The target is an FCP1 homology domain-containing protein from Lysobacter: MRIAFDIDGTLTPLGRGQFRSSSLPLPMRLVFREPLREGAVALMRELQADGHEVWIYTSSLRSKRYLYLWLLCAGIRLGGVVNATAHANALRGRPVGPSKYPPAFGIDLLVDDCAGVEAEGDRHGFRVVTVDPGDRYWASKVKAACRK

The starting binder is a nanobody of 125 residues: EVQLVESGGGVVQPGGSLRLSCAASGFTVSDYYMYWYRQAAGIERELIAYIKLLGHTSYVDSVKGRFTISRDNSENTMYLQMNSLRAEDTGLYYCARDSRPSIHSYRFYEEYHHWGQGTLVTVSS

Predicted complex (target, then binder):
């Protein structure tokens, strides 16, 4: 499967205490300062070992180059990245649609922290697994969703 | 110039409701991630709710189901509807705007938020 992860509130915390996370070691942390959620790298490696592709799908303006390099420094070779610009370009000329649209990029499962995105998936025919920031078993929830 | 002004705090009994407002100037609220934080006496500020660019919301467990964040783009204002208030909800409530990270220079995402002055909520009998 092609599995895409949101960033803000899913892989990186938006506020103190949202979930445990780790920064990259120096010197990489001087450039890539955002921490990654505890268990995220292990989960992504496990999914890739099982033959899945790991992607990023973010509504933010972080560049594709930054995201590819950030995750590479964390030990993950991403299969692809969708940022706000890529999303807008893919949906150019369409009426107002969902905040994310995984089918336009061949994405089979989206992992997101917002229940509203899962509701959009139900309305627009795409799969979302919602992972709450406080959910210590979020990695298992994602793996269970990937077995479908 | 970016400014955030909180209002709507006050004294309320347990089980009561309040609606906080965050009036913004110098930017458009729908262009940024916006946050509500609270700070009880002697404790660090804690993030309690946020609204993303496209209007999706998330909440910490302690307020989920009781608090609702929303925004009114015509008034350039974000709101926090607080229902079923408890004594532990007492504190100073701040709104904040994300200083959207650049491509190559995320330093301290919490430290670069723009903050309001806070509005006091007291829940007591």
């Amino acid at each position: 499967m092609r599995i895409a992860f949101d960033i803000d509130g899913t892989l990186t915390p938006l506020g103190r205490g949202q979930f445990r996370s780790s920064s990259l070691p120096l010197p990489m942390r001087l450039v890539f300062r955002e921490p990654l959620r505890e268990g995220a790298v292990a989960l992504m490696r496990e999914l890739q070992a099982d033959g899945h592709e790991v992607w990023i799908y973010t509504s933010s303006l972080r560049s594709k180059r930054y995201l590819y390099l950030w995750l590479l420094c964390a030990g993950i070779r991403l299969g692809g990245v969708v940022n706000a610009t890529a999303h807008a370009n893919a949906l150019r000329g369409r009426p107002v649609g969902p905040s994310k649209y995984p089918p336009a990029f061949g994405i089979d499962l989206l992992v997101d922290d917002c229940a509203g995105v899962e509701a959009e998936g139900d309305r627009h025919g795409f799969r979302v697994v919602t992972v709450d920031p406080g959910d210590r078993y979020w990695a298992s929830k994602v793996k269970a969703a990937c077995r479908k | 110039e970016v400014q955030l002004v909180e209002s709507g705090g006050g004294v309320v009994q347990p089980g009561g409701s309040l609606r906080l407002s965050c009036a913004a100037s110098g930017f458009t609220v729908s262009d940024y991630y916006m946050y509500w934080y609270r700070q009880a006496a002697g404790i660090e500020r804690e993030l309690i709710a946020y609204i993303k660019l496209l209007g999706h919301t998330s909440y910490v467990d302690s307020v989920k189901g009781r608090f609702t964040i929303s925004r009114d783009n015509s008034e350039n204002t974000m709101y926090l509807q607080m229902n079923s208030l408890r004594a532990e909800d007492t504190g100073l409530y701040y709104c904040a705007r994300d200083s959207r990270p650049s491509i190559h220079s995320y330093r301290f995402y919490e430290e670069y938020h723009h903050w309001g002055q806070g509005t006091l909520v007291t829940v007591s009998s």

Numbering runs sequentially along each chain and follows no antibody scheme. Target residues are always labelled as such, and the rest are the binder's.

The site is made mostly of loops and has an acidic centre. There, K52 in CDR2 forms salt bridges with target D6 and D113, while Y33 in CDR1 and Y50 in CDR2 hydrogen-bond to target D8 and D113, respectively. Both tyrosines lie against target L14. H56 rests on target C114, G116, V117 and E120, and CDR3 reaches target R16, R33 and P35.

All structures, and all verdicts on binding, are computed rather than measured. Each variant is built from the incumbent, the best design so far, and compared with it.

## Variant 1: positions 33, 50, 53 and 106

With Y33->V, Y50->M, L53->V and Y106->F together, predicted affinity falls. The variant cannot be placed reliably, so only the old contacts offer clues. Valine and methionine cannot reproduce the hydroxyl bonds from Y33 to target D8 and from Y50 to target Q18 and D113. Since L53 and Y106 make little contact, those bonds are the likelier loss, though no edit is isolated.

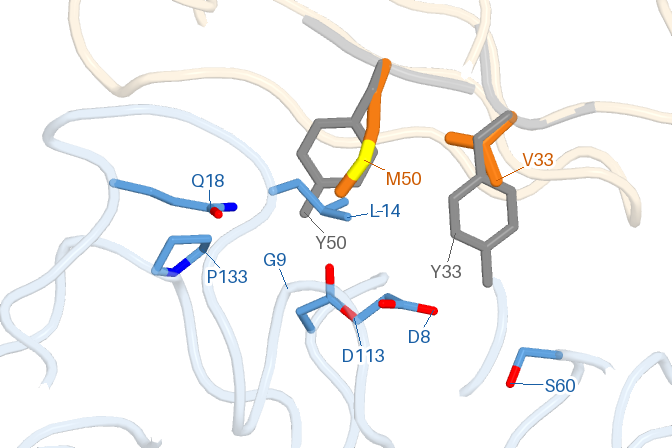
Y50->M and Y33->V near target D8, L14, Q18 and D113, with old side chains gray, new ones orange and target residues blue. These views use one predicted model apiece and draw its polar contacts as dashes; the text follows the consensus of the predictions, so the two can differ.

## Variant 2: position 33

Y33->E lowers predicted affinity. The tyrosine hydrogen-bonds to target D8 and lies against target L14. The new pose is uncertain, but glutamate gives up the ring and would bring a negative charge beside an aspartate, both plausible costs.

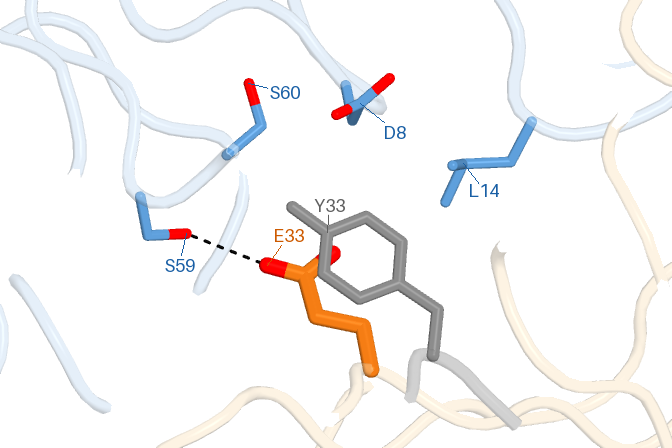
Y33->E beside target D8, L14, S59 and S60.

## Variant 3: position 50

Predicted affinity falls with Y50->V. Tyrosine does two jobs here, covering target L14 and hydrogen-bonding to target Q18 and D113. No dependable structure emerges for the variant, but a short, nonpolar valine probably cannot serve this mixed surface.

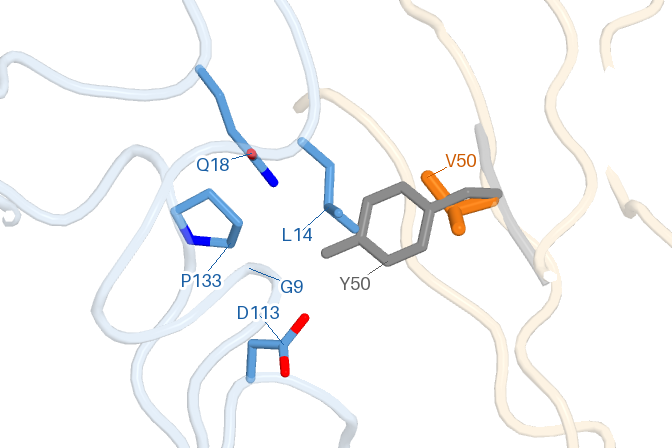
Y50->V among target G9, L14, Q18 and D113.

## Variant 4: position 108

F108->Y in CDR3 raises predicted affinity, and the variant becomes the incumbent. The phenylalanine only grazes target R33, whereas the tyrosine settles against target P35. Aromatic rings pair well with proline, and the added hydroxyl may favor a ring position that allows this contact.

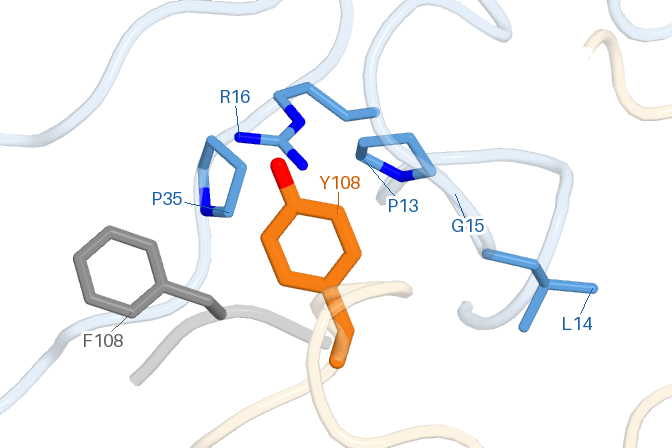
F108->Y with target P13, L14, R16 and P35.

## Variant 5: position 58

After S58->I in CDR2, predicted affinity falls sharply. The serine hydrogen-bonds to the backbone of target D113. Isoleucine's side chain cannot do so, and its branched bulk may crowd that loop, although the variant's placement is too uncertain to confirm this.

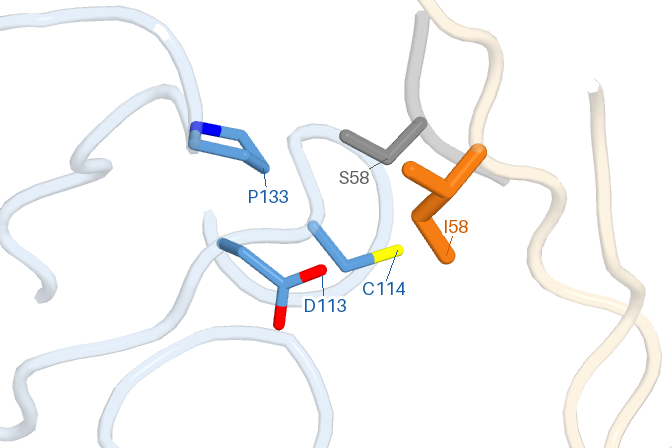
S58->I next to target D113, C114 and P133.

## Variant 6: positions 33, 52, 54 and 109

Combining Y33->P, K52->R, L54->F and Y109->T brings a large fall in predicted affinity. There is no trustworthy pose to inspect. Proline removes the tyrosine's bond to target D8 and may distort CDR1. Arginine keeps the positive charge, but its broader tip may not fit where lysine meets target D6 and D113. The fall cannot be assigned to any one of the four edits.

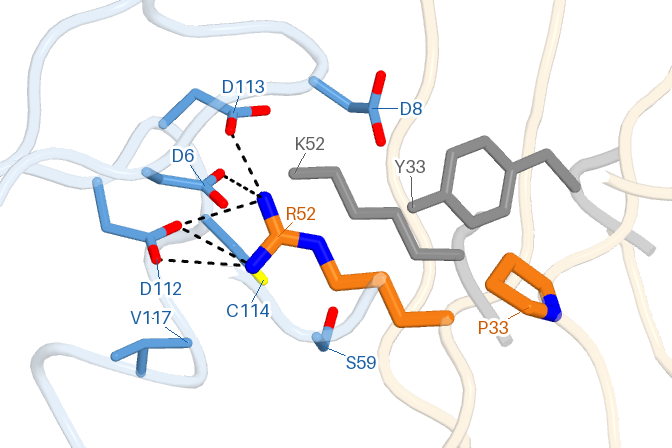
K52->R and Y33->P near target D6, D8, D112 and D113.

## Variant 7: position 102

S102->G in CDR3 makes predicted affinity fall. The serine only brushes target L61, and the new pose is unresolved, so contacts do not explain the result. Glycine may make the loop more flexible and costlier to hold in shape.

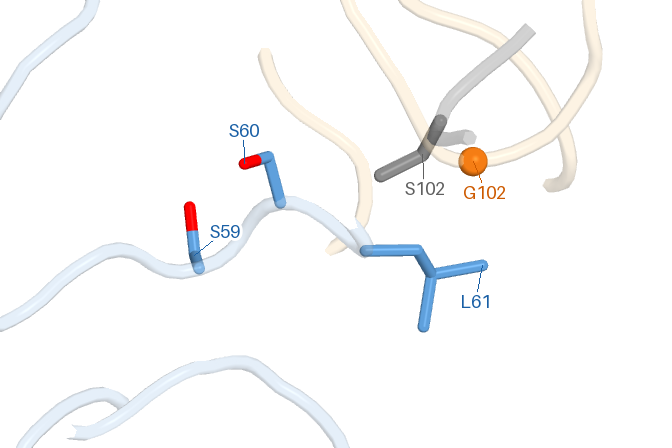
S102->G alongside target S59, S60 and L61.

## Variant 8: positions 58 and 107

Predicted affinity rises with S58->N and R107->Q, and both are carried forward. Asparagine keeps the bond to the backbone of target D113 and adds one to target D132, suggesting that a compact polar group suits this spot better than isoleucine. In CDR3, Q107 lies against target R33, where the incumbent's arginine has no steady contact. Removing a positive charge near that target arginine may also help. Either edit could account for the gain.

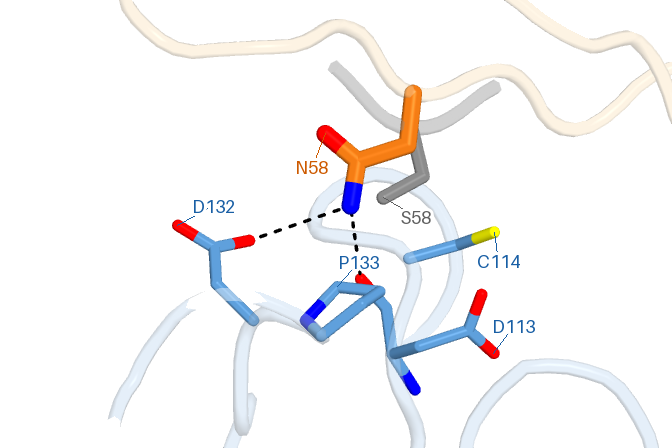
S58->N with target D113, C114, D132 and P133.

## Variant 9: position 107

Q107->S leaves predicted affinity essentially unchanged, so the incumbent keeps Q107. The shorter serine loses the contact with target R33 at no evident cost, which suggests that this contact contributes little.

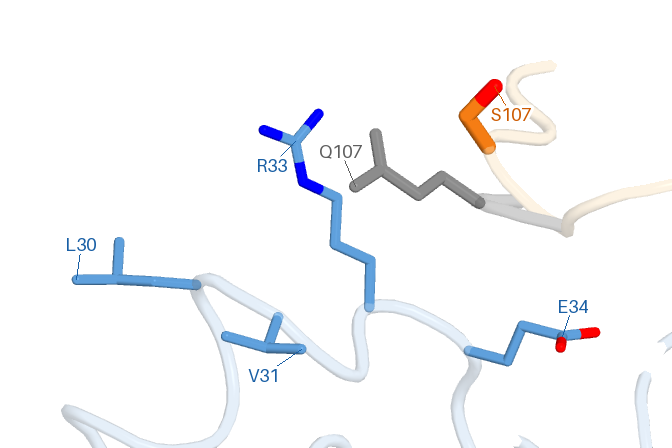
Q107->S near target L30, V31, R33 and E34.

## Variant 10: position 57

With T57->I in CDR2, predicted affinity falls. Both side chains merely skim target C114, and the differences appear elsewhere. The bond from N58 to target D132 disappears, as do the salt bridge from R100 to target D8 and the contact of H56 with target G116. New contacts form too, including a salt bridge from E44 to target R16. The cost may come from an indirect shift of the interface, with no single contact clearly responsible.

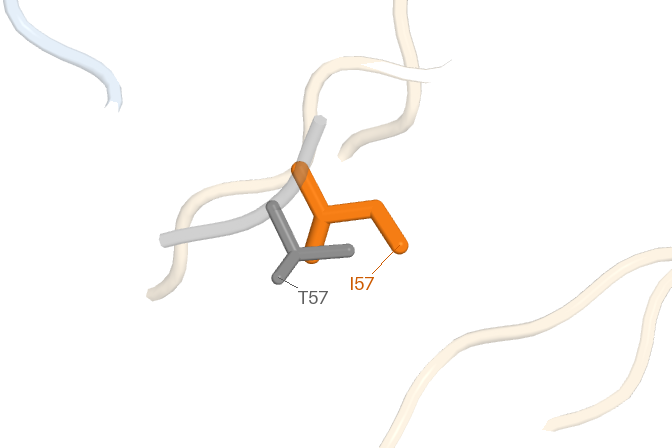
T57->I, with no target residue close enough to be drawn.

## Variant 11: positions 52, 103, 106 and 113

K52->D, I103->W, Y106->W and H113->V together send predicted affinity steeply down. The variant has no reliable pose, but the charge reversal is the leading suspect: aspartate would face target D6 and D113, the lysine's salt-bridge partners. The bulky tryptophans could also disturb CDR3, where I103 meets target L61 and Y106 meets target R62.

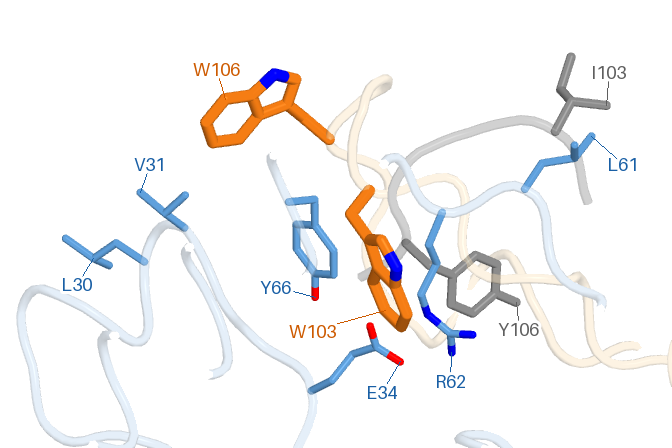
Y106->W and I103->W near target E34, L61, R62 and Y66.

## Variant 12: positions 50 and 107

The pair Y50->E and Q107->E lowers predicted affinity. The binder adopts a different pose, in which position 50 leaves target L14 and D113 for target S60 and L61, and position 107 loses target R33. Repulsion from target D113 may encourage the move. As with methionine and valine at position 50, losing tyrosine's ring and hydroxyl is also a likely cost.

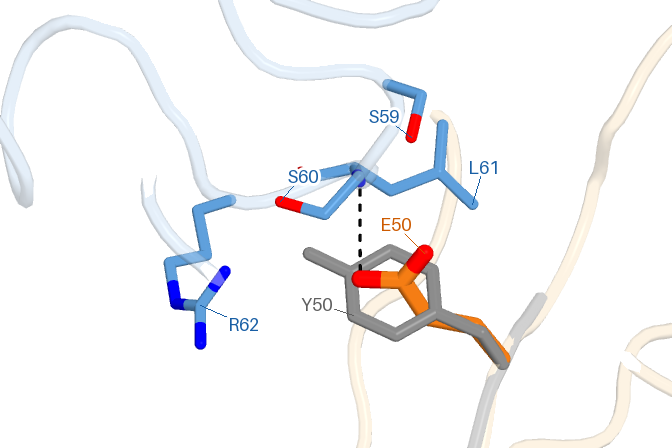
Y50->E with target S59, S60, L61 and R62.

## Variant 13: positions 54, 56, 104 and 106

With L54->F, H56->M, H104->Y and Y106->I, predicted affinity rises, and all four edits join the incumbent. Where leucine touches only target S99, F54 also reaches target S59, A84 and H87. M56 gives up histidine's hydrogen bond to target S99 and its contact with target E120, but lies along target S99, C114, G116 and V117. Neither Y104 nor I106 holds a steady contact, so the old links from Y106 to target R62 and Y66 are gone.

Elsewhere, Y33 gains a hydrogen bond to target S59 and Y50 one to target Q18, while N58 loses target D132 and R100 loses target D8. Fuller packing by CDR2 plausibly outweighs the losses, though these edits are not tested singly.

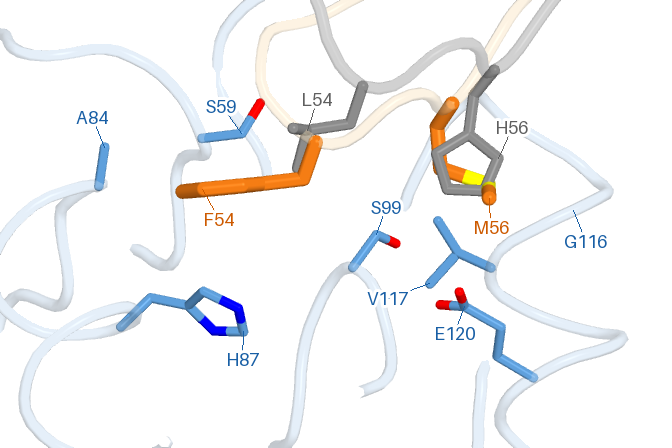
H56->M and L54->F among target S59, A84, H87, S99, G116 and V117.

## Variant 14: positions 58, 101, 102 and 109

N58->V, P101->S, S102->Y and Y109->F produce a large fall in predicted affinity. V58 touches target C114 but loses asparagine's hydrogen bonds to target D113, echoing the earlier isoleucine result. F109 rests on target R33 without tyrosine's bond to its backbone, and Y102 makes less contact with target L61 than serine does. Y50 also loses its bond to target Q18. Lost hydrogen bonds probably contribute, and removing proline may loosen CDR3.

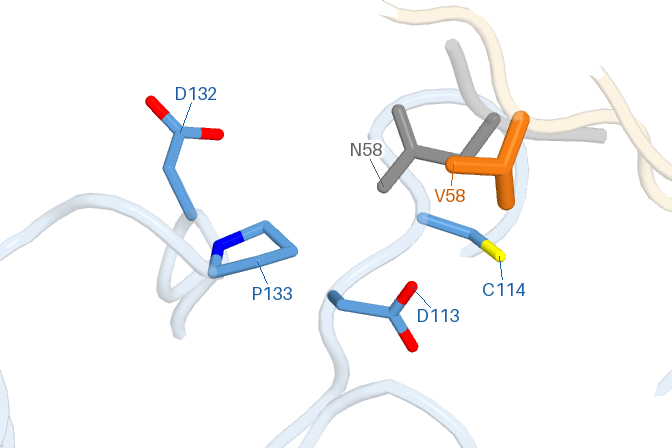
N58->V beside target D113, C114, D132 and P133.

## Variant 15: positions 53 and 104

When L53->W is paired with Y104->W, predicted affinity falls a long way. L53 sits against target L61, while Y104 has no lasting contact. Tryptophan may be too large at position 53, but without a credible new pose, an effect through CDR3 remains possible.

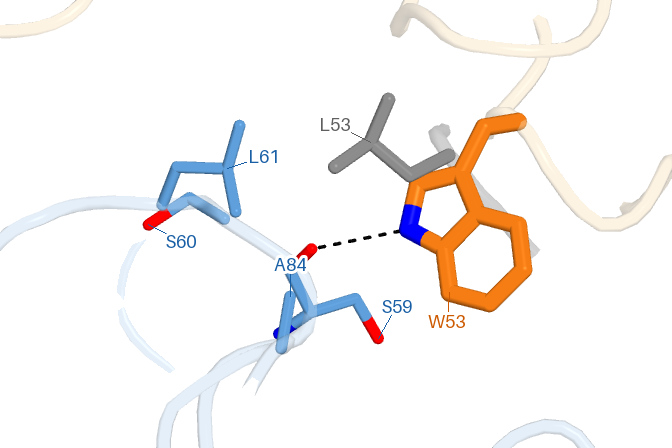
L53->W near target S59, S60, L61 and A84.

## The resulting design

The best design is variant 13: EVQLVESGGGVVQPGGSLRLSCAASGFTVSDYYMYWYRQAAGIERELIAYIKLFGMTNYVDSVKGRFTISRDNSENTMYLQMNSLRAEDTGLYYCARDSRPSIYSIQYYEEYHHWGQGTLVTVSS

It carries L54->F, H56->M, S58->N, H104->Y, Y106->I, R107->Q and F108->Y. Its predicted affinity is far above that of the starting binder, and its interface is modelled with moderate confidence.

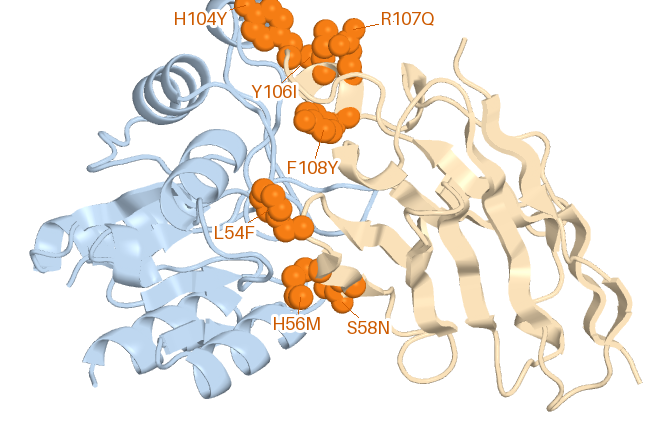
The whole final complex, with the target pale blue, the binder pale orange and the side chains that differ from the start as orange spheres.

## What this target wants

The predictions favor a lysine at position 52 to meet target D6 and D113, flanked by tyrosines at 33 and 50 that cover target L14 and hydrogen-bond into the acidic centre. Position 58 appears to need a small polar side chain that bonds to the backbone of target D113, with asparagine in the best design. Phenylalanine at 54 and methionine at 56 seem to suit the surface around target S99, though that evidence comes from a combined change.

Around this core, the favored design keeps L53 and S102 against target L61, and pairs K64 with target D132 and both E110 and E111 with target R16. Tyrosine is preferred to phenylalanine at 108, while 107 accepts glutamine or serine about equally.

The predictions argue against replacing either core tyrosine, placing acidic residues at 33, 50 or 52, putting branched nonpolar side chains at 57 or 58, and using glycine at 102. Added tryptophans also warrant caution, although they appear only in combined edits.